User: The target is a Stage 0 sporulation protein A homolog from Eubacteriales, possibly one domain of it: MKIAICDDDESIRVQLRQFIQQYAVDNALDYTILEFSQSTLLLDTARQDPDIRIMFLDIYMSPLSGMDLAETIRAEGNGCAIIFVTISRDHYSRSYEVDAEHYLVKPVTYEQVEKALKRCERLLISAARCAFFFSNGHEIKVPLRNIRFVEVFRNQTIIHASADIVLRCPLENVMGQLSDSRFLRTHRSFILNMDFIASKDGNDILLITGEKIPLSRTREKIFDKEYGQYLTASMAGDE

The starting design is a 72-residue minibinder: SSIVLKNLKKAVKKLKKKAKTEKRRKVYQEAQDILDNTSDVKEALQKLIVVFSKNGYDRATSLLQLKEKYAN

The predicted pose of the binder on its target:
Amino acid sequence: MKIAICDDDESIRVQLRQFIQQYAVDNALDYTILEFSQSTLLLDTARQDPDIRIMFLDIYMSPLSGMDLAETIRAEGNGCAIIFVTISRDHYSRSYEVDAEHYLVKPVTYEQVEKALKRCERLLISAARCAFFFSNGHEIKVPLRNIRFVEVFRNQTIIHASADIVLRCPLENVMGQLSDSRFLRTHRSFILNMDFIASKDGNDILLITGEKIPLSRTREKIFDKEYGQYLTASMAGDE
Amino acid sequence: SSIVLKNLKKAVKKLKKKAKTEKRRKVYQEAQDILDNTSDVKEALQKLIVVFSKNGYDRATSLLQLKEKYAN
């Protein structure tokens, strides 16, 4: 998951980056922080990168204001969290119209940034949650959103994420690290991220990424129930 | 593929039936209309993202964005 900072003032970008990094350390979260001095570059990047989920935007920029940027990305169907960081309250009512999470008036404090990021808590927790695995003497941090499925092959457990991670631990130990409702054991040798389900075809589950994952007959009723509940819950609003 | 849209139709239909507020029912009705009237998978997902993101449905938006990324 990525957080973008867009402000033409380098000192503001450095300050926000430091506050976001402090928040990430204090909450055991892993973010990629992207910095932009021009709103048009952020807009172009956001169109190509759906992993930009939080934006800290200055309003007074040219040729495209931070408010114009926010209106444009909303019109294009991008629901990223927007936090305005600016010198004036003059645009507060417009920030509500673009569904901004917060509006911060400079100078900003860590406490204000922390509060703003806590308002994004649902996105931060779900999208930034990581599992930690030990492989080849090193700890590997894996964002849960990147894990498509886990399989057992021979005496190895393979985590299929951005890159494959090979472990020598039982599948049950991996399942314990994946304490998130998106993960379901579909077979004695497979764990599936339900976010990646495209369809069910007989005894196989087809992923949106093209993989076919076996579903054991004894798990068919449980799968149909759990996936139906998970998809309905995912499409539901808060409260 | 249309299989993605079929599963979404089932979920939205269930949520519309269970909606207790007019605000929630309007969201699911708009989603249902998109799903009933848009056959192109990517176009339907893009329209759904607008509806759910505009109404603060963060989990739904994230899921739809993931599926849109892999749509043809």

Where do they meet?

Advisor: The binder has four helices. Its L8, L15, F52, A60 and L64 gather around target M235, at the end of a helix. Binder helix 4 also reaches target R53, L123 and a patch around F196 and I208. All structures and effects on binding here are computed predictions, not measurements.

User: The first mutant is A11V, in helix 1, where alanine rests against target L231. Is it predicted to bind worse?

Advisor: No, better. Valine keeps target L231 and adds T232 and M235, probably because its two extra methyl groups fill space beside the target helix. This mutant becomes the working design.

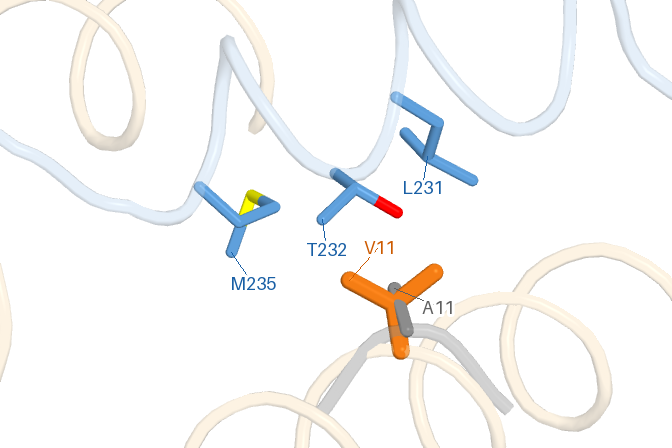
A11V is shown with target L231, T232 and M235, the old side chain in gray, the new in orange and target residues in blue. Dashes in these pictures mark polar contacts in a single prediction; the text follows the consensus of the predictions, so the two can differ.

User: Next come K54R, A60K and Y70I. Binder K54 has no steady contact, A60 touches target M235 and shares a backbone hydrogen bond with S234, and Y70 meets target I208 and T209. Could these cost some predicted grip?

Advisor: Yes, the modelled grip loosens sharply. No reliable pose emerges. Lysine may not fit where the backbones approach so closely, but its effect is not isolated.

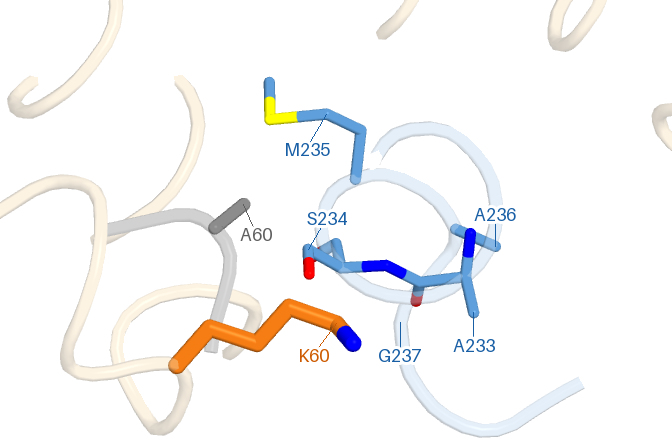
A60K is overlaid on the earlier pose beside target S234 and M235.

User: Binder V11 touches target L231, T232 and M235, and F52 in helix 3 also meets M235. Do V11Q and F52I make a weaker binder in the prediction?

Advisor: Yes, far weaker, with no dependable placement. Polar glutamine, smaller isoleucine or both may spoil the hydrophobic enclosure of target M235.

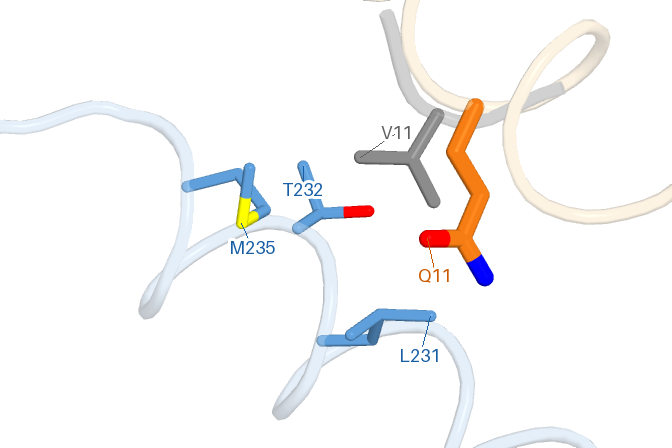
V11Q is laid onto the earlier pose near target L231, T232 and M235.

User: G56K changes a loop residue without steady contact, and D58Y a helix 4 residue lying against target L123. Do they weaken the modelled interaction?

Advisor: Yes, greatly, and the binding arrangement becomes uncertain. Glycine may allow a turn that lysine resists, or tyrosine may crowd the interface.

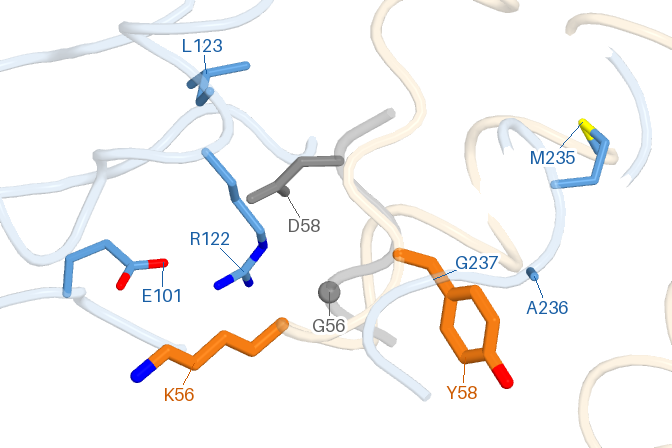
D58Y and G56K are overlaid on the earlier pose near target R122, L123 and A236.

User: Take I3M, F52M and R59Y. Binder I3 touches target S199, F52 meets target M235, and R59 hydrogen-bonds to target S234. Is this mutant expected to bind worse?

Advisor: Yes, much worse. Without a trustworthy pose, contacts cannot explain it, though two replacements might disturb the fit around target S234 and M235.

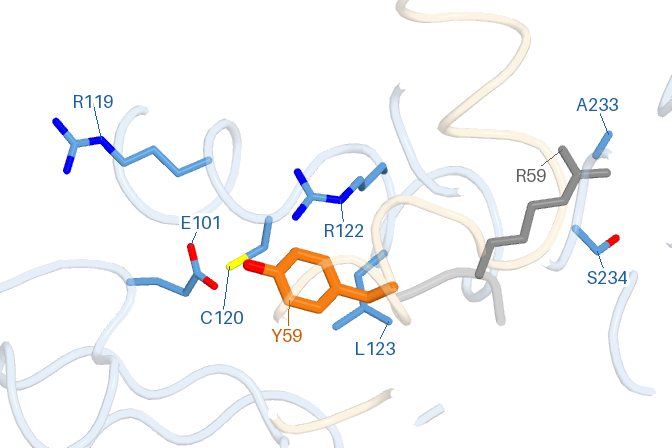
R59Y is placed on the earlier pose with target R122, L123 and S234.

User: What about V50P in helix 3 with Q65I in helix 4? The valine has no steady contact, and the glutamine only grazes target P50 and R53. Could the predicted grip suffer?

Advisor: No, it tightens in the model. Binder I65 settles against target P50 and D51, while the new proline brushes target G77. Binder S53 gains a hydrogen bond to the target G79 backbone, K54 meets target G77, and the D58 backbone bonds to target R53. Isoleucine may suit the target's nonpolar proline ring, and V50P may reshape helix 3, but neither can take sole credit. Both join the working design.

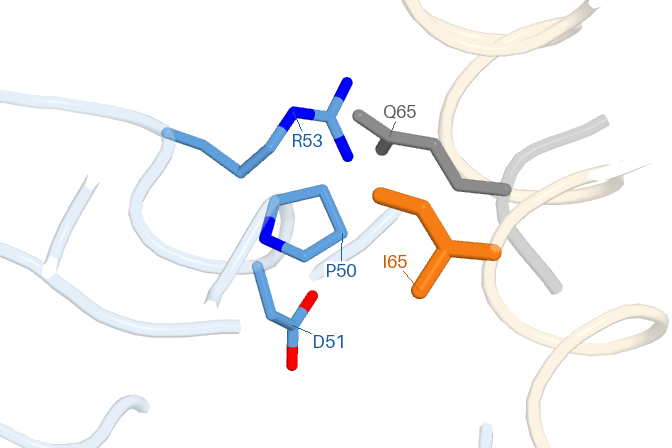
Q65I is shown with target P50, D51 and R53.

User: Now L15F, K20R and I65V. Binder L15 touches target T232, M235 and A236, loop residue K20 has no steady partner, and I65 meets target P50 and D51. Is a weaker binder predicted?

Advisor: Yes, a far weaker one, with no settled pose. Phenylalanine may overfill the space beside the target helix, while valine may shorten helix 4's reach.

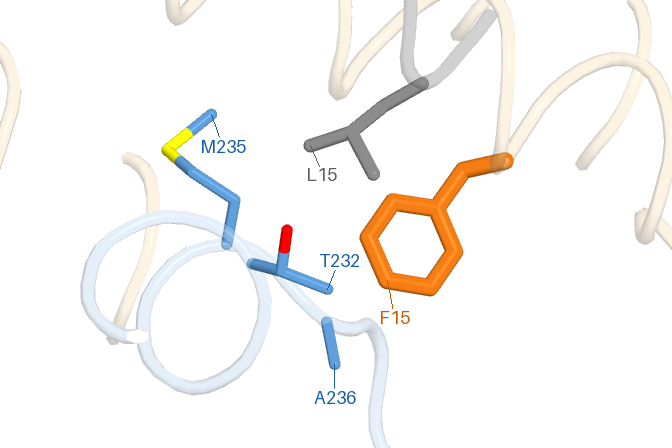
L15F is shown beside target T232, M235 and A236.

User: Binder I3 meets target S199, K54 meets target G77, and loop residue Y57 lies on target A236 and G237. Do I3H, K54F and Y57A weaken the computed interaction?

Advisor: Yes, severely. The binder cannot be placed with confidence. Losing the tyrosine ring against the target loop is one plausible cause among the three changes.

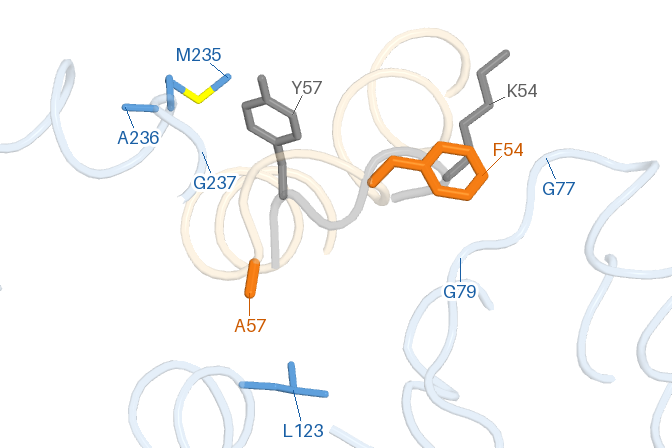
K54F and Y57A are overlaid on the earlier pose near target G77, A236 and G237.

User: Consider R24T, S53G and D58W. Binder R24, in helix 2, bonds to the target D238 backbone and touches E239. Binder S53 bonds to target G79, and D58 contacts target R53 and L123. Should we expect worse binding?

Advisor: Yes, far worse is predicted. Binder T24 hydrogen-bonds to target E239, G53 only skims target G79, and W58 lies against target G79, C80 and L123. The pose shifts, separating binder T61 from target R53 and binder I65 from target P50, and breaking binder K67's bond to target D195. Accommodating tryptophan or losing the serine bond may displace helix 4.

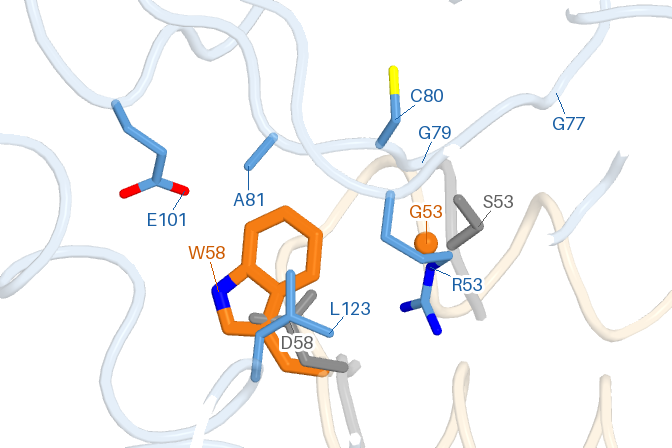
D58W and S53G are shown with target R53, G79, C80 and L123.

User: Binder S62, in helix 4, hydrogen-bonds to target R53. Could S62T alone loosen the modelled grip?

Advisor: Yes, drastically, leaving no reliable pose. Threonine keeps a hydroxyl, so its added methyl probably crowds the site or turns that hydroxyl away from the arginine.

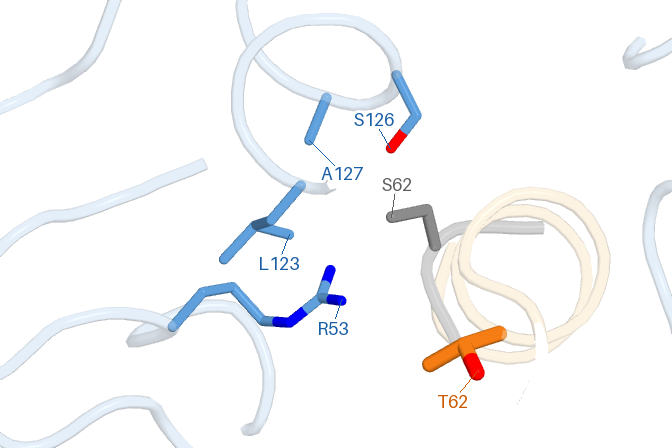
S62T is laid onto the earlier pose beside target R53, L123, S126 and A127.

User: Next are S53T, Y57E and I65R. The serine bonds to target G79, the tyrosine covers target A236 and G237, and the isoleucine meets target P50 and D51. Do they make a weaker predicted binder?

Advisor: Yes, much weaker, and its position is unresolved. Putting charges at two packing positions may be costly, though threonine could also contribute.

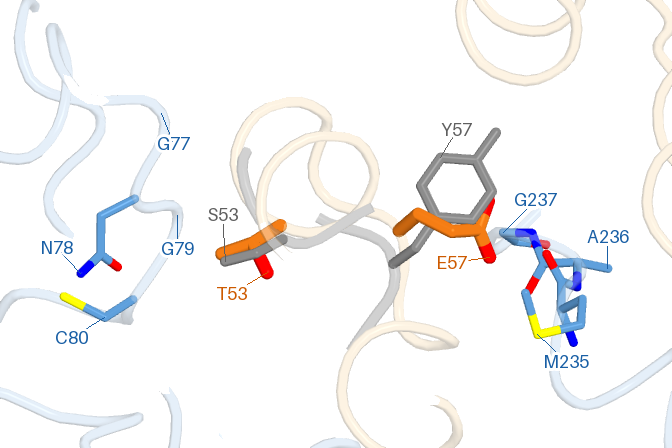
S53T and Y57E are overlaid on the earlier pose near target G79, A236 and G237.

User: Binder K20 has no steady contact, L63 touches target D195, and Y70 meets target I208 and T209. Do K20I, L63F and Y70H weaken the predicted interaction?

Advisor: Yes, by a wide margin, with no convincing pose. Phenylalanine may be too bulky there, and histidine may cover target I208 less well.

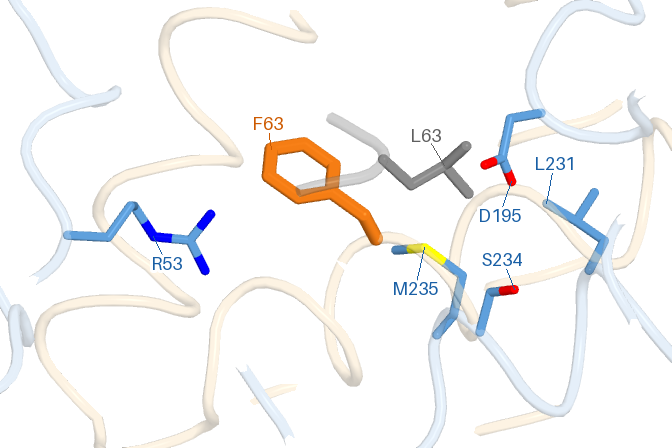
L63F is placed on the earlier pose with target D195, L231 and M235.

User: Binder L66, in helix 4, nestles against target D195, F196 and I208. Is L66Y expected to bind worse?

Advisor: Yes, far worse. No dependable arrangement is found. This largely hydrophobic patch probably fits leucine but lacks room for a longer ring with a polar tip.

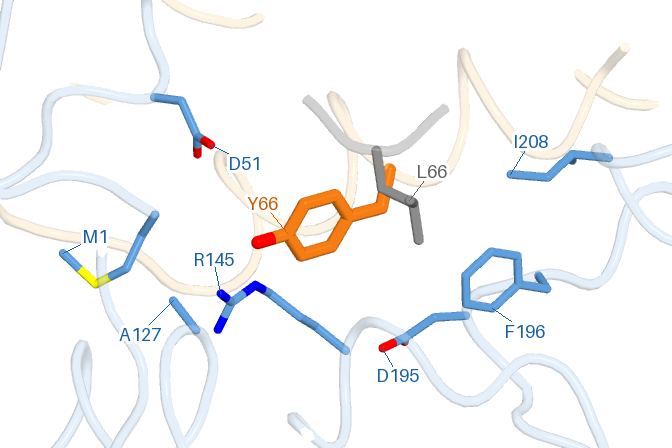
L66Y is overlaid on the earlier pose beside target D195, F196 and I208.

User: L66N replaces that same leucine, alongside I3D and K54D, whose old residues touch target S199 and G77 respectively. Could they cost predicted grip?

Advisor: Yes, a great deal. Binder N66 retains only target F196, D3 still meets target S199, and D54 has no steady partner. Binder R24 gains a bond to the target E239 backbone and Y70 reaches target F196, but binder S53, D58 and T61 lose contacts with target G79, L123 and R53 respectively. Reduced hydrophobic packing is a likely contributor.

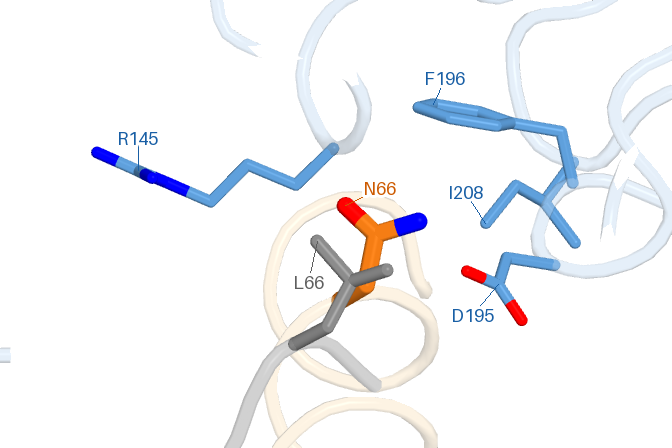
L66N is shown with target D195, F196 and I208.

User: Now R24K, Q46R and K67Y. Binder R24 bonds to the target D238 backbone and touches E239, Q46 in helix 3 has no steady contact, and K67 in helix 4 bonds to the backbones of target D195 and I197. Is the modelled binder weaker?

Advisor: No, it is predicted to be stronger. Binder K24 forms a salt bridge with target E239, Y67 rests on target I208, and R46 has no steady contact. The charge pair and aromatic packing may outweigh the lost hydrogen bonds, though their effects are not separated. All three enter the working design.

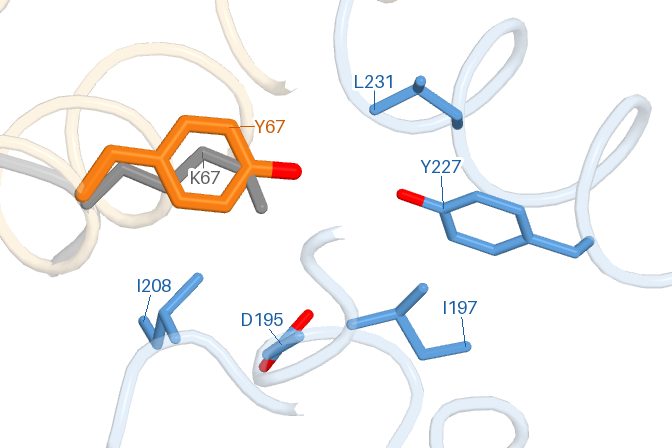
K67Y is shown with target D195, I197 and I208.

User: Binder D58 touches target L123 and bonds through its backbone to target R53. Does D58E weaken the computed interaction?

Advisor: No, it is essentially unaffected in the prediction. Glutamate keeps both contacts, while binder R59 gains contact with target Y230 and a hydrogen bond to S234. The site seems to tolerate a slightly longer acid without benefiting, and the working design keeps D58.

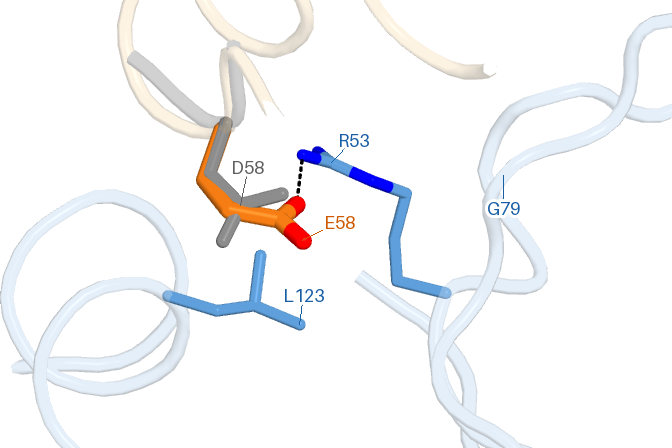
D58E is shown beside target R53, G79 and L123.

User: Which design comes out best, and what does this target want?

Advisor: The best carries A11V, R24K, Q46R, V50P, Q65I and K67Y, and is predicted to bind far better than the start, with a confidently modelled interface: SSIVLKNLKKVVKKLKKKAKTEKKRKVYQEAQDILDNTSDVKEALRKLIPVFSKNGYDRATSLLILYEKYAN

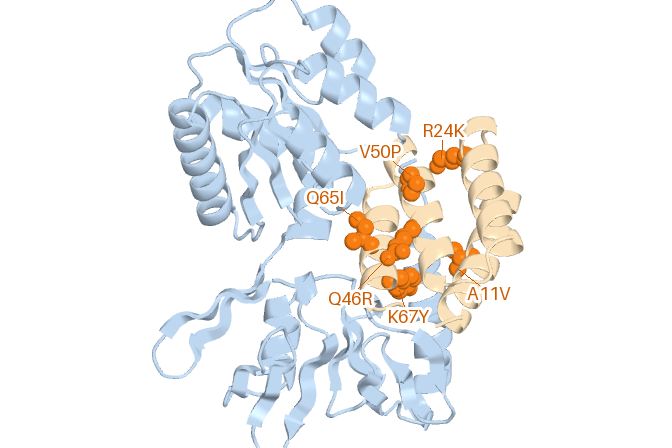
The whole final complex shows the target in pale blue and the binder in pale orange, with side chains that differ from the start as orange spheres.

The predictions favor a hydrophobic enclosure of target M235 by binder L8, V11, L15, F52 and L64, with small A60 bonding backbone to backbone with target S234. Valine at 11 is the only gain traced to a single replacement.

Along helix 4, they favor serine at 62 for target R53, leucines at 63 and 66 near target D195, isoleucine at 65 for target P50, and tyrosines at 67 and 70 over target I208. At the edges, the favored design pairs binder K24 with target E239, bonds binder S53 to target G79, and lays binder Y57 across target A236 and G237.

The clearest things to avoid are threonine at 62 and tyrosine at 66, each enough to damage predicted binding badly. Large rings at binder 15, 58 and 63, and polar or charged replacements at 11, 57, 60, 65 and 66, also look unfavorable, though that evidence comes only from combined replacements.